A binder for Ala-tRNA(Pro) hydrolase from Limosilactobacillus faces a mixed chemical problem: the site sets greasy and aromatic side chains among charged ones and exposed backbone groups. Covering the former sheds water, but burying the latter without a partner costs energy. All structures and outcomes here are model predictions, not experimental results.

Target sequence: MTKNATSVYKYLDNEKINYQIVTHPPVYTAEQADKYVQEYQFARTKNLFLKNKAGYYLVTILENKRLNMKKLKENLSTSRFSFARPEELAMKLGITSGAVSPFNLFNDKQHQVTFIIDADIFKNEDLIGCHPNINTATVILGIKDLLQIIKQNGNPVKAVQL

Starting binder sequence: MREELERAAELYEEFLARVERENPDEEEMLAIVKEGKDKAIRALDRETAERFAYYINMLPATSIGEYKELARPIIALLKRYLAANQ

Predicted structure:
Amino acid sequence: MTKNATSVYKYLDNEKINYQIVTHPPVYTAEQADKYVQEYQFARTKNLFLKNKAGYYLVTILENKRLNMKKLKENLSTSRFSFARPEELAMKLGITSGAVSPFNLFNDKQHQVTFIIDADIFKNEDLIGCHPNINTATVILGIKDLLQIIKQNGNPVKAVQL
Amino acid sequence: MREELERAAELYEEFLARVERENPDEEEMLAIVKEGKDKAIRALDRETAERFAYYINMLPATSIGEYKELARPIIALLKRYLAANQ
């Protein structure tokens, strides 16, 4: 079952995290989302759900970058990556494919998904925008706060030069 | 709507053929992806658009070597939709 946005807001409130919510029509691409959030200053990112023999990975990378999967494999000393299917996304993160974001990791009850964040995200912005399990809202919060709460949730977290 | 989806499928087939045949210009390939994306999202229902977008949003974030892995399910999704709705 797809988790809703309220569970994300509740979690953030319980952790006393400062955040903003921007509501908007459904967006399917970064370009569509940018129309509704263009006045806000935060790191613009994309999310990729990957897998290999060692497990599953949610990778957050700057919107304008391309992921070098071979470099990531080498940096993590792991096996070759491939893309997870939408069915695997639903199974591991409890969402449909329209709202992939770091907040989906709170749905990973067994904490088996590793969170990889692009180290370049920290260079220009203190804030990041993420879908709260739905593609009709964007939550803006501190990048360090996001990393902290994902680590507290129990998921492995690695910042990597992507 | 149908015409837009048919054009999007053609664009992704051209994209796949070029990736398989040669060392394509990545900027040109991304322009094809963007044109096809815009056409398909406008024409698809929400559930289908979400599945389409999952694959299509990964194409600009990957290297050319991964394009085939993503392009085939995109083409299949669009063709299956077209067959089921006409």
């Amino acid at each position: 079952m797809t988790k809703n946005a309220t569970s994300v807001y509740k979690y953030l409130d319980n952790e006393k995290i400062n955040y903003q919510i921007v509501t908007h029509p459904p967006v399917y691409t970064a370009e569509q989302a940018d129309k509704y959030v263009q006045e806000y200053q935060f790191a613009r990112t994309k999310n990729l759900f990957l897998k290999n023999k060692a497990g599953y990975y949610l990778v957050t990378i700057l919107e304008n970058k391309r992921l070098n999967m071979k470099k990531l494999k080498e940096n993590l000393s792991t096996s070759r990556f491939s893309f997870a299917r939408p069915e695997e996304l639903a199974m591991k993160l409890g969402i449909t494919s329209g709202a992939v974001s770091p907040f989906n990791l709170f749905n990973d009850k067994q904490h088996q998904v590793t969170f990889i964040i692009d180290a370049d995200i920290f260079k220009n912005e203190d804030l990041i925008g993420c879908h709260p399990n739905i593609n009709t809202a964007t939550v803006i919060l501190g990048i360090k706060d996001l990393l902290q709460i994902i680590k507290q949730n129990g998921n492995p977290v690695k910042a990597v030069q992507l | 709507m149908r015409e837009e989806l048919e054009r999007a499928a053609e664009l992704y087939e051209e994209f796949l053929a070029r990736v398989e045949r040669e060392n394509p210009d990545e900027e040109e390939m991304l322009a094809i992806v963007k044109e096809g994306k815009d056409k398909a999202i406008r024409a698809l229902d929400r559930e289908t658009a979400e599945r389409f977008a999952y694959y299509i949003n990964m194409l600009p974030a990957t290297s050319i070597g991964e394009y085939k892995e993503l392009a085939r399910p995109i083409i299949a999704l669009l063709k299956r939709y077209l067959a089921a709705n006409q």

This 86-residue minibinder meets the site mainly through its third helix, the following loop and its fourth helix. Each candidate is made from, and compared with, the best design so far, called the working design. Substitutions are always in the binder.

Problem: Binder S63, in the loop, grazes target L67, while K34 and P73 make no lasting contact. Is the target predicted to be bound less tightly after K34R/S63E/P73R?

Solution: No, more tightly, and all three are kept. E63 hydrogen-bonds to target N68. R73 bonds to the backbone of target F83, as binder E69 did before, despite lying near the positive target R85. R34 finds no steady partner. The new bonds may help, but no substitution can be credited alone.

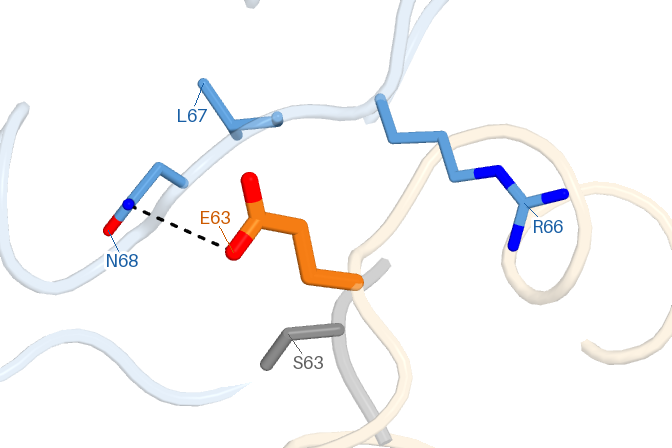
S63E beside target R66, L67 and N68, with the old side chain gray, the new one orange and the target blue. Only one of the repeated predictions is pictured each time, with dashes for its possible hydrogen bonds; the text counts only contacts that most of the models share.

Problem: Binder T62, in the loop, rests against target L48 and F83. Classify the predicted effect of T62V on binding as increased, decreased or unchanged.

Solution: Increased, so V62 is carried forward. It touches the same residues. Valine replaces threonine's hydroxyl with a methyl, which probably suits these nonpolar neighbors without demanding more room.

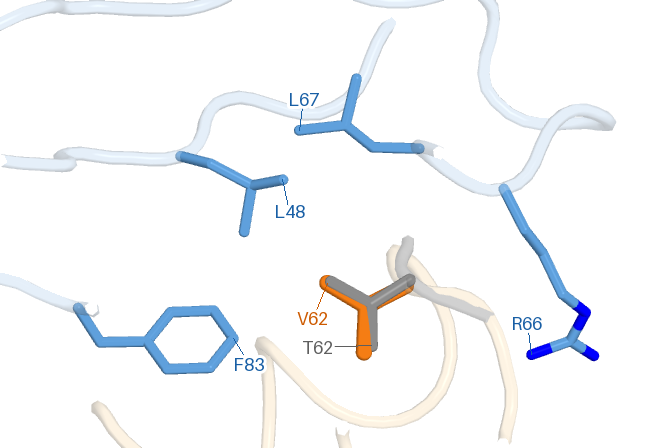
T62V with target L48, R66, L67 and F83.

Problem: Binder P60, late in helix 3, makes backbone hydrogen bonds with target K46 and R66. Can the P60L variant out-bind the working design in the model?

Solution: Yes, it can, and L60 stays. Those bonds persist, so the local contacts do not explain the gain. Removing proline may ease strain in the helix.

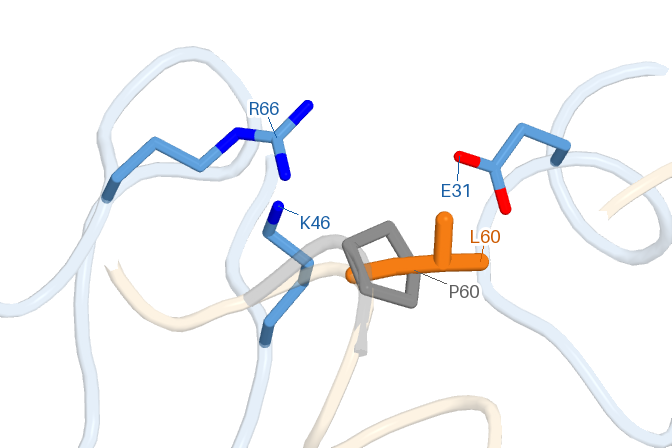
P60L with target E31, K46 and R66.

Problem: Binder V62 lies against target L48 and F83. Would V62W make the binder's predicted affinity worse or better?

Solution: Much worse, so valine remains. W62 leaves those partners for target L50, L67, N68, M69 and L72, while binder Y54 loses target R85 and L89. The bulky ring probably unsettles the fit.

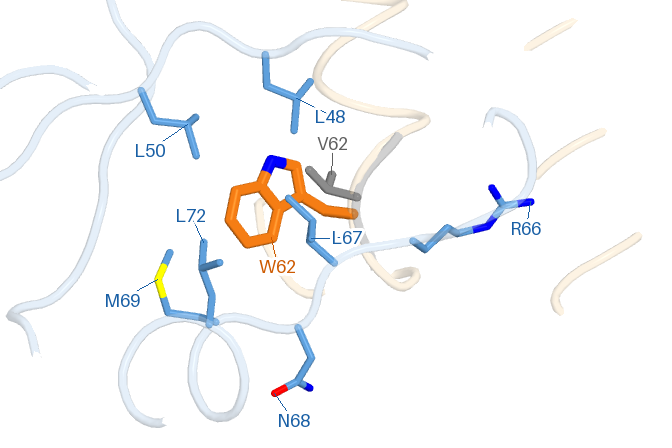
V62W with target L48, L50, R66, L67, N68, M69 and L72.

Problem: Binder L60 makes backbone bonds with target K46 and R66, V62 touches target L48 and F83, and R73 bonds to the target F83 backbone. Is L60Y/V62F/R73Q predicted to bind worse than the working design?

Solution: Yes, worse, and it is dropped. Y60 keeps its bonds and F62 adds target L50, L67 and M69, but Q73 loses contact. Crowding at 62 or the missing arginine bond could be responsible.

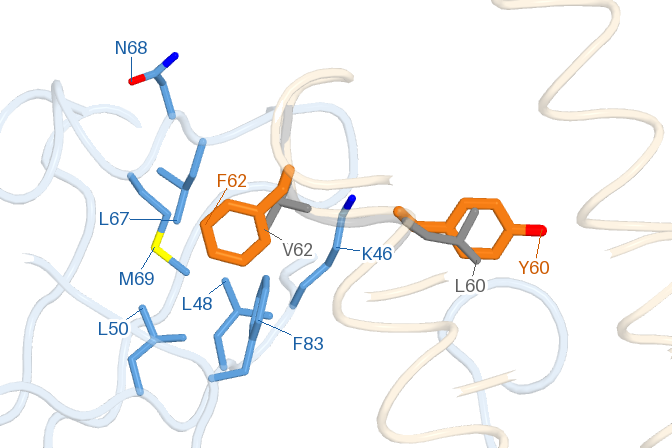
V62F and L60Y with target K46, L48, L50, L67, N68, M69 and F83.

Problem: Binder A61, ending helix 3, nestles against target K46 and L48 and pairs its backbone with target L67. Does the model expect looser binding after A61D?

Solution: Yes, far looser, so alanine stays. D61 gains a salt bridge to target K46, but binder E50 and A53 lose target Y28. Pressing a carboxylate against target L48 likely costs more than the bridge repays.

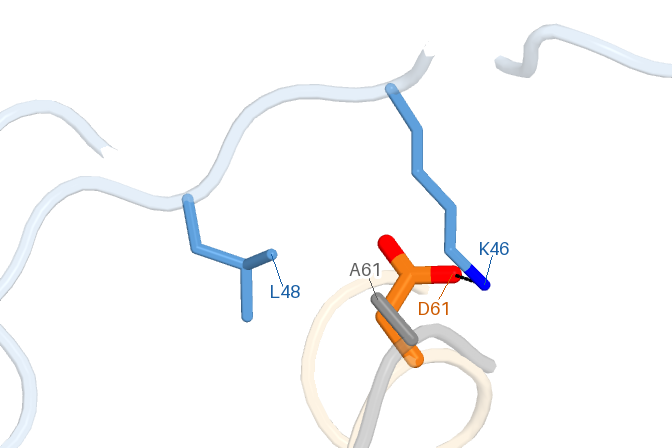
A61D with target K46 and L48.

Problem: Binder E63 lies along target R66, L67 and N68, bonding to N68 and pairing backbones with L67. Does E63Q increase, decrease or preserve predicted binding?

Solution: It roughly preserves it, and E63 is retained. Q63 keeps the packing and backbone pairing but loses the bond to target N68, suggesting that neither that bond nor the charge is essential.

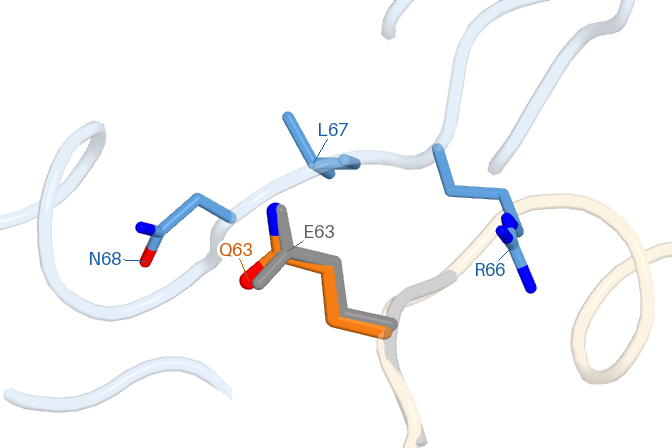
E63Q with target R66, L67 and N68.

Problem: Binder R51, in helix 3, leans on target P86 and forms a salt bridge with target E87. Can R51F out-bind the working design in the prediction?

Solution: No, it falls short and is discarded. F51 still touches target P86 but cannot pair with E87, and that lost bridge is the likely cost.

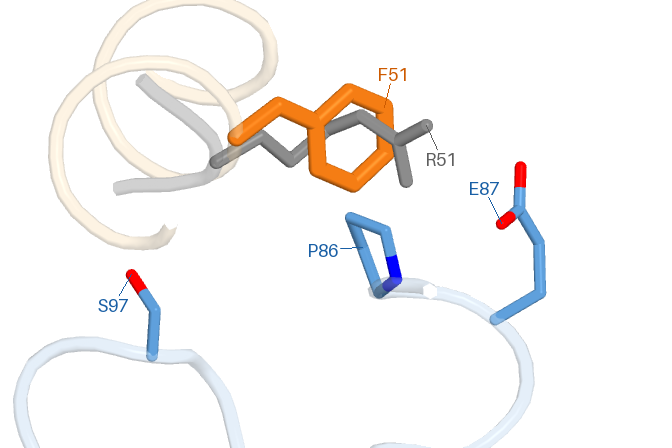
R51F with target P86, E87 and S97.

Problem: Binder M58 covers target L48, F49 and F83. V62 touches target L48 and F83, and E66 meets target M69 and F83. Would M58T/V62T/E66Y make modelled binding worse or better?

Solution: Worse, so none is adopted. Both threonines reach only target F83, while Y66 keeps its predecessor's partners. Poorer coverage of the greasy patch is a plausible cause, and threonine at 62 has already fared worse than valine.

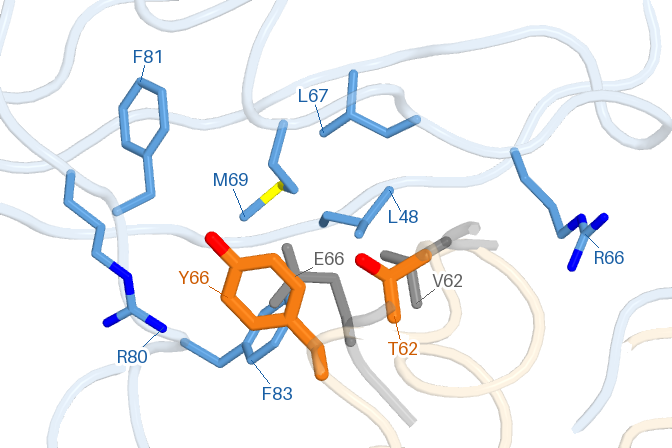
V62T and E66Y with target L48, R66, L67, M69, R80, F81 and F83.

Problem: Binder L59 brushes target R66, and L60 makes backbone bonds with target K46 and R66. Is L59M/L60E a worse predicted binder than the working design?

Solution: Yes, it is worse, and both leucines stay. M59 has no steady contact, E60 keeps the backbone bonds, and binder E69 slips off target F83. These changes offer no clear explanation.

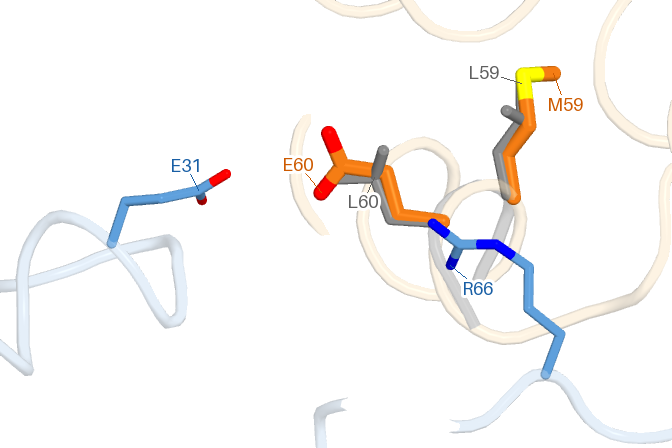
L60E and L59M with target E31 and R66.

Problem: Binder E26, in helix 2, forms a salt bridge with target R66. Will the modelled grip be weaker after E26Y?

Solution: No, about equal, and E26 remains. Y26 lies against target R66 and hydrogen-bonds to it, perhaps making up for the lost bridge.

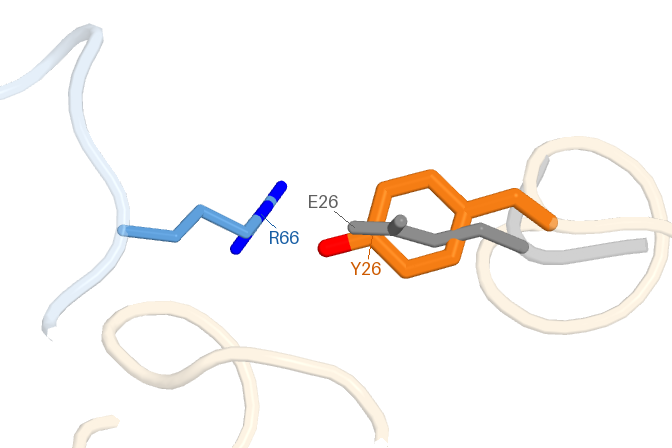
E26Y with target R66.

Problem: Binder R34 skims target E31, and E66, in helix 4, rests on target M69 and F83. Classify predicted binding after R34Y/E66Q as increased, decreased or unchanged.

Solution: Essentially unchanged, so the pair is left behind. Y34 also only skims target E31, and Q66 keeps the same partners. Neither charge appears critical, though opposing effects could cancel.

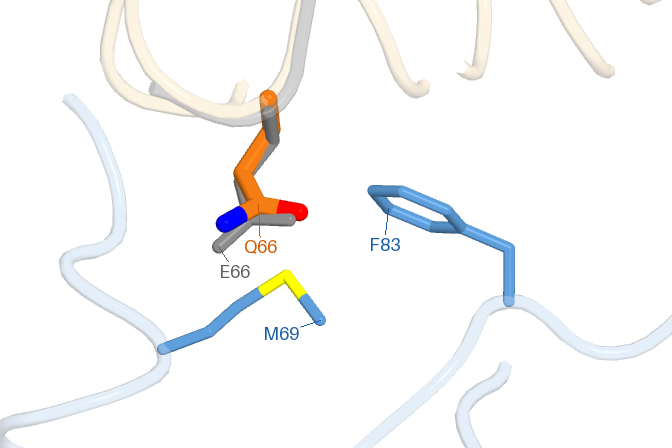
E66Q with target M69 and F83.

Problem: Binder L59 lightly touches target R66, and E69, in helix 4, sits against target F83. Can L59F/E69K beat the working design's computed affinity?

Solution: No, it falls far short and is rejected. F59 makes no lasting contact, while K69 leaves target F83 and lies near target R80. Repulsion between these positive charges is a likely contributor, though F59 may share the blame.

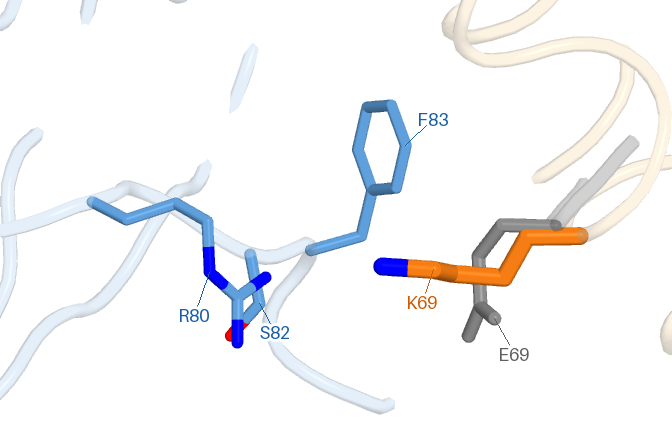
E69K with target R80, S82 and F83.

Problem: Binder E63 contacts target R66, L67 and N68 through its side chain and backbone. Would E63V make predicted binding worse or better?

Solution: Neither, so E63 stays. V63 loses the bond to target N68 but keeps the backbone pairing with target L67. As with glutamine, the backbone seems to matter more than the side chain.

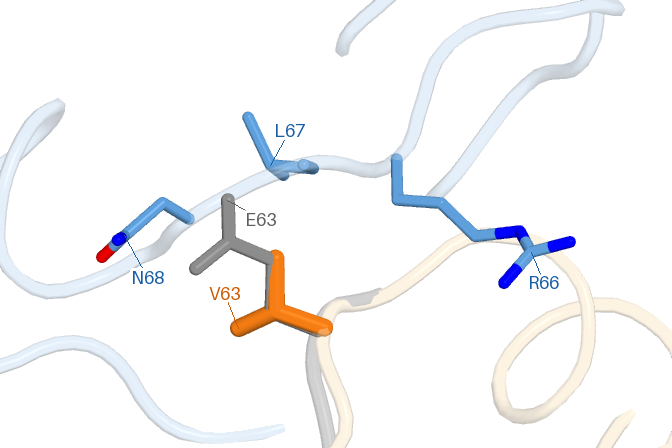
E63V with target R66, L67 and N68.

Problem: Binder R46 grazes target P26, Y28 and N135. E50 touches target Y28 and bonds to target T96, and Y67 bonds to target R66. Is R46N/E50D/Y67K expected to bind worse than the working design?

Solution: No, it is about equivalent, and is not kept. N46 loses contact, D50 shifts to target S97, and K67 sits near the like-charged target R66. The old contacts may be dispensable, or offset as binder K37 settles on target T29 and Y54 on target F49.

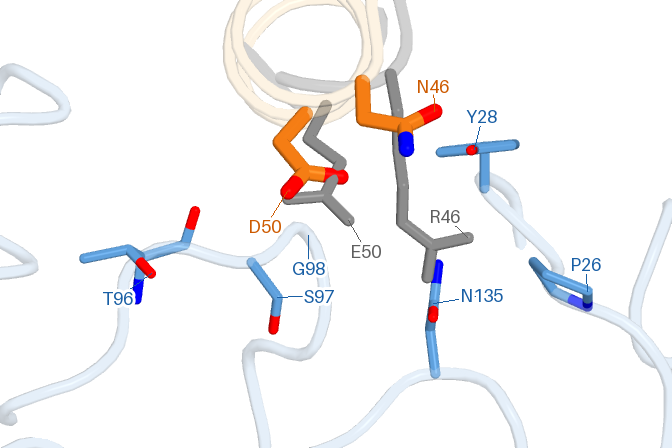
E50D and R46N with target P26, Y28, T96, S97, G98 and N135.

Problem: Binder K37, in helix 2, only brushes target T29, while E50 touches target Y28 and bonds to target T96. Is binding predicted to be less tight after K37F/E50N?

Solution: No, tighter, and both are kept. F37 spreads over target Y28, T29 and Q32, while N50 bonds to the backbone of target T96 and touches S97. Either the aromatic packing or the neutral amide's bond could explain the gain.

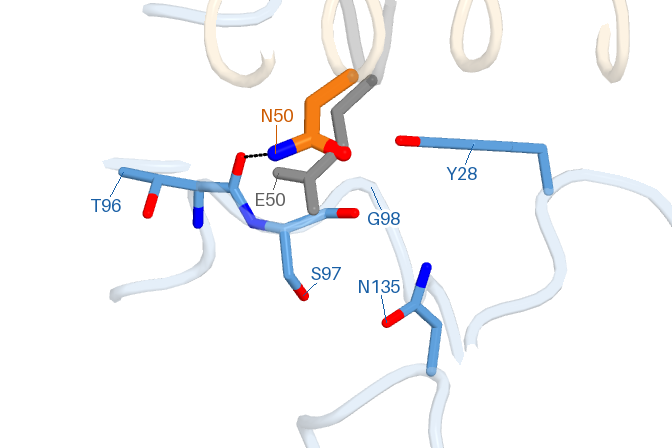
E50N with target Y28, T96, S97, G98 and N135.

The best design overall carries K34R/K37F/E50N/P60L/T62V/S63E/P73R. It is predicted to bind far better than the start, with a confidently modelled interface in which R34 now forms a salt bridge with target E31.

Final binder sequence: MREELERAAELYEEFLARVERENPDEEEMLAIVREGFDKAIRALDRETANRFAYYINMLLAVEIGEYKELARRIIALLKRYLAANQ

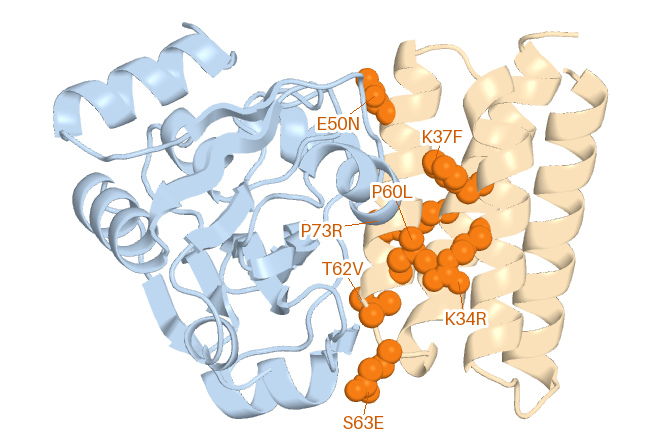
The final complex, with the target pale blue, the binder pale orange and side chains that differ from the start as orange spheres.

The predictions favor close-fitting nonpolar cover for target L48 and F83: alanine at binder 61, valine at 62 and probably methionine at 58. They also favor leucine at 60 and an arginine at 51 to meet target E87. F37 over target Y28, N50 by target T96 and R73 at the target F83 backbone belong to successful combinations, though their separate contributions are unknown. Binder Y54 spans target A84, P86 and L89, but no candidate varies it. Position 63 accepts varied side chains while its backbone pairs with target L67, and position 26 accepts glutamate or tyrosine. The predictions argue against aspartate at 61, tryptophan at 62, phenylalanine at 51 and, less certainly, a positive charge at 69 beside target R80.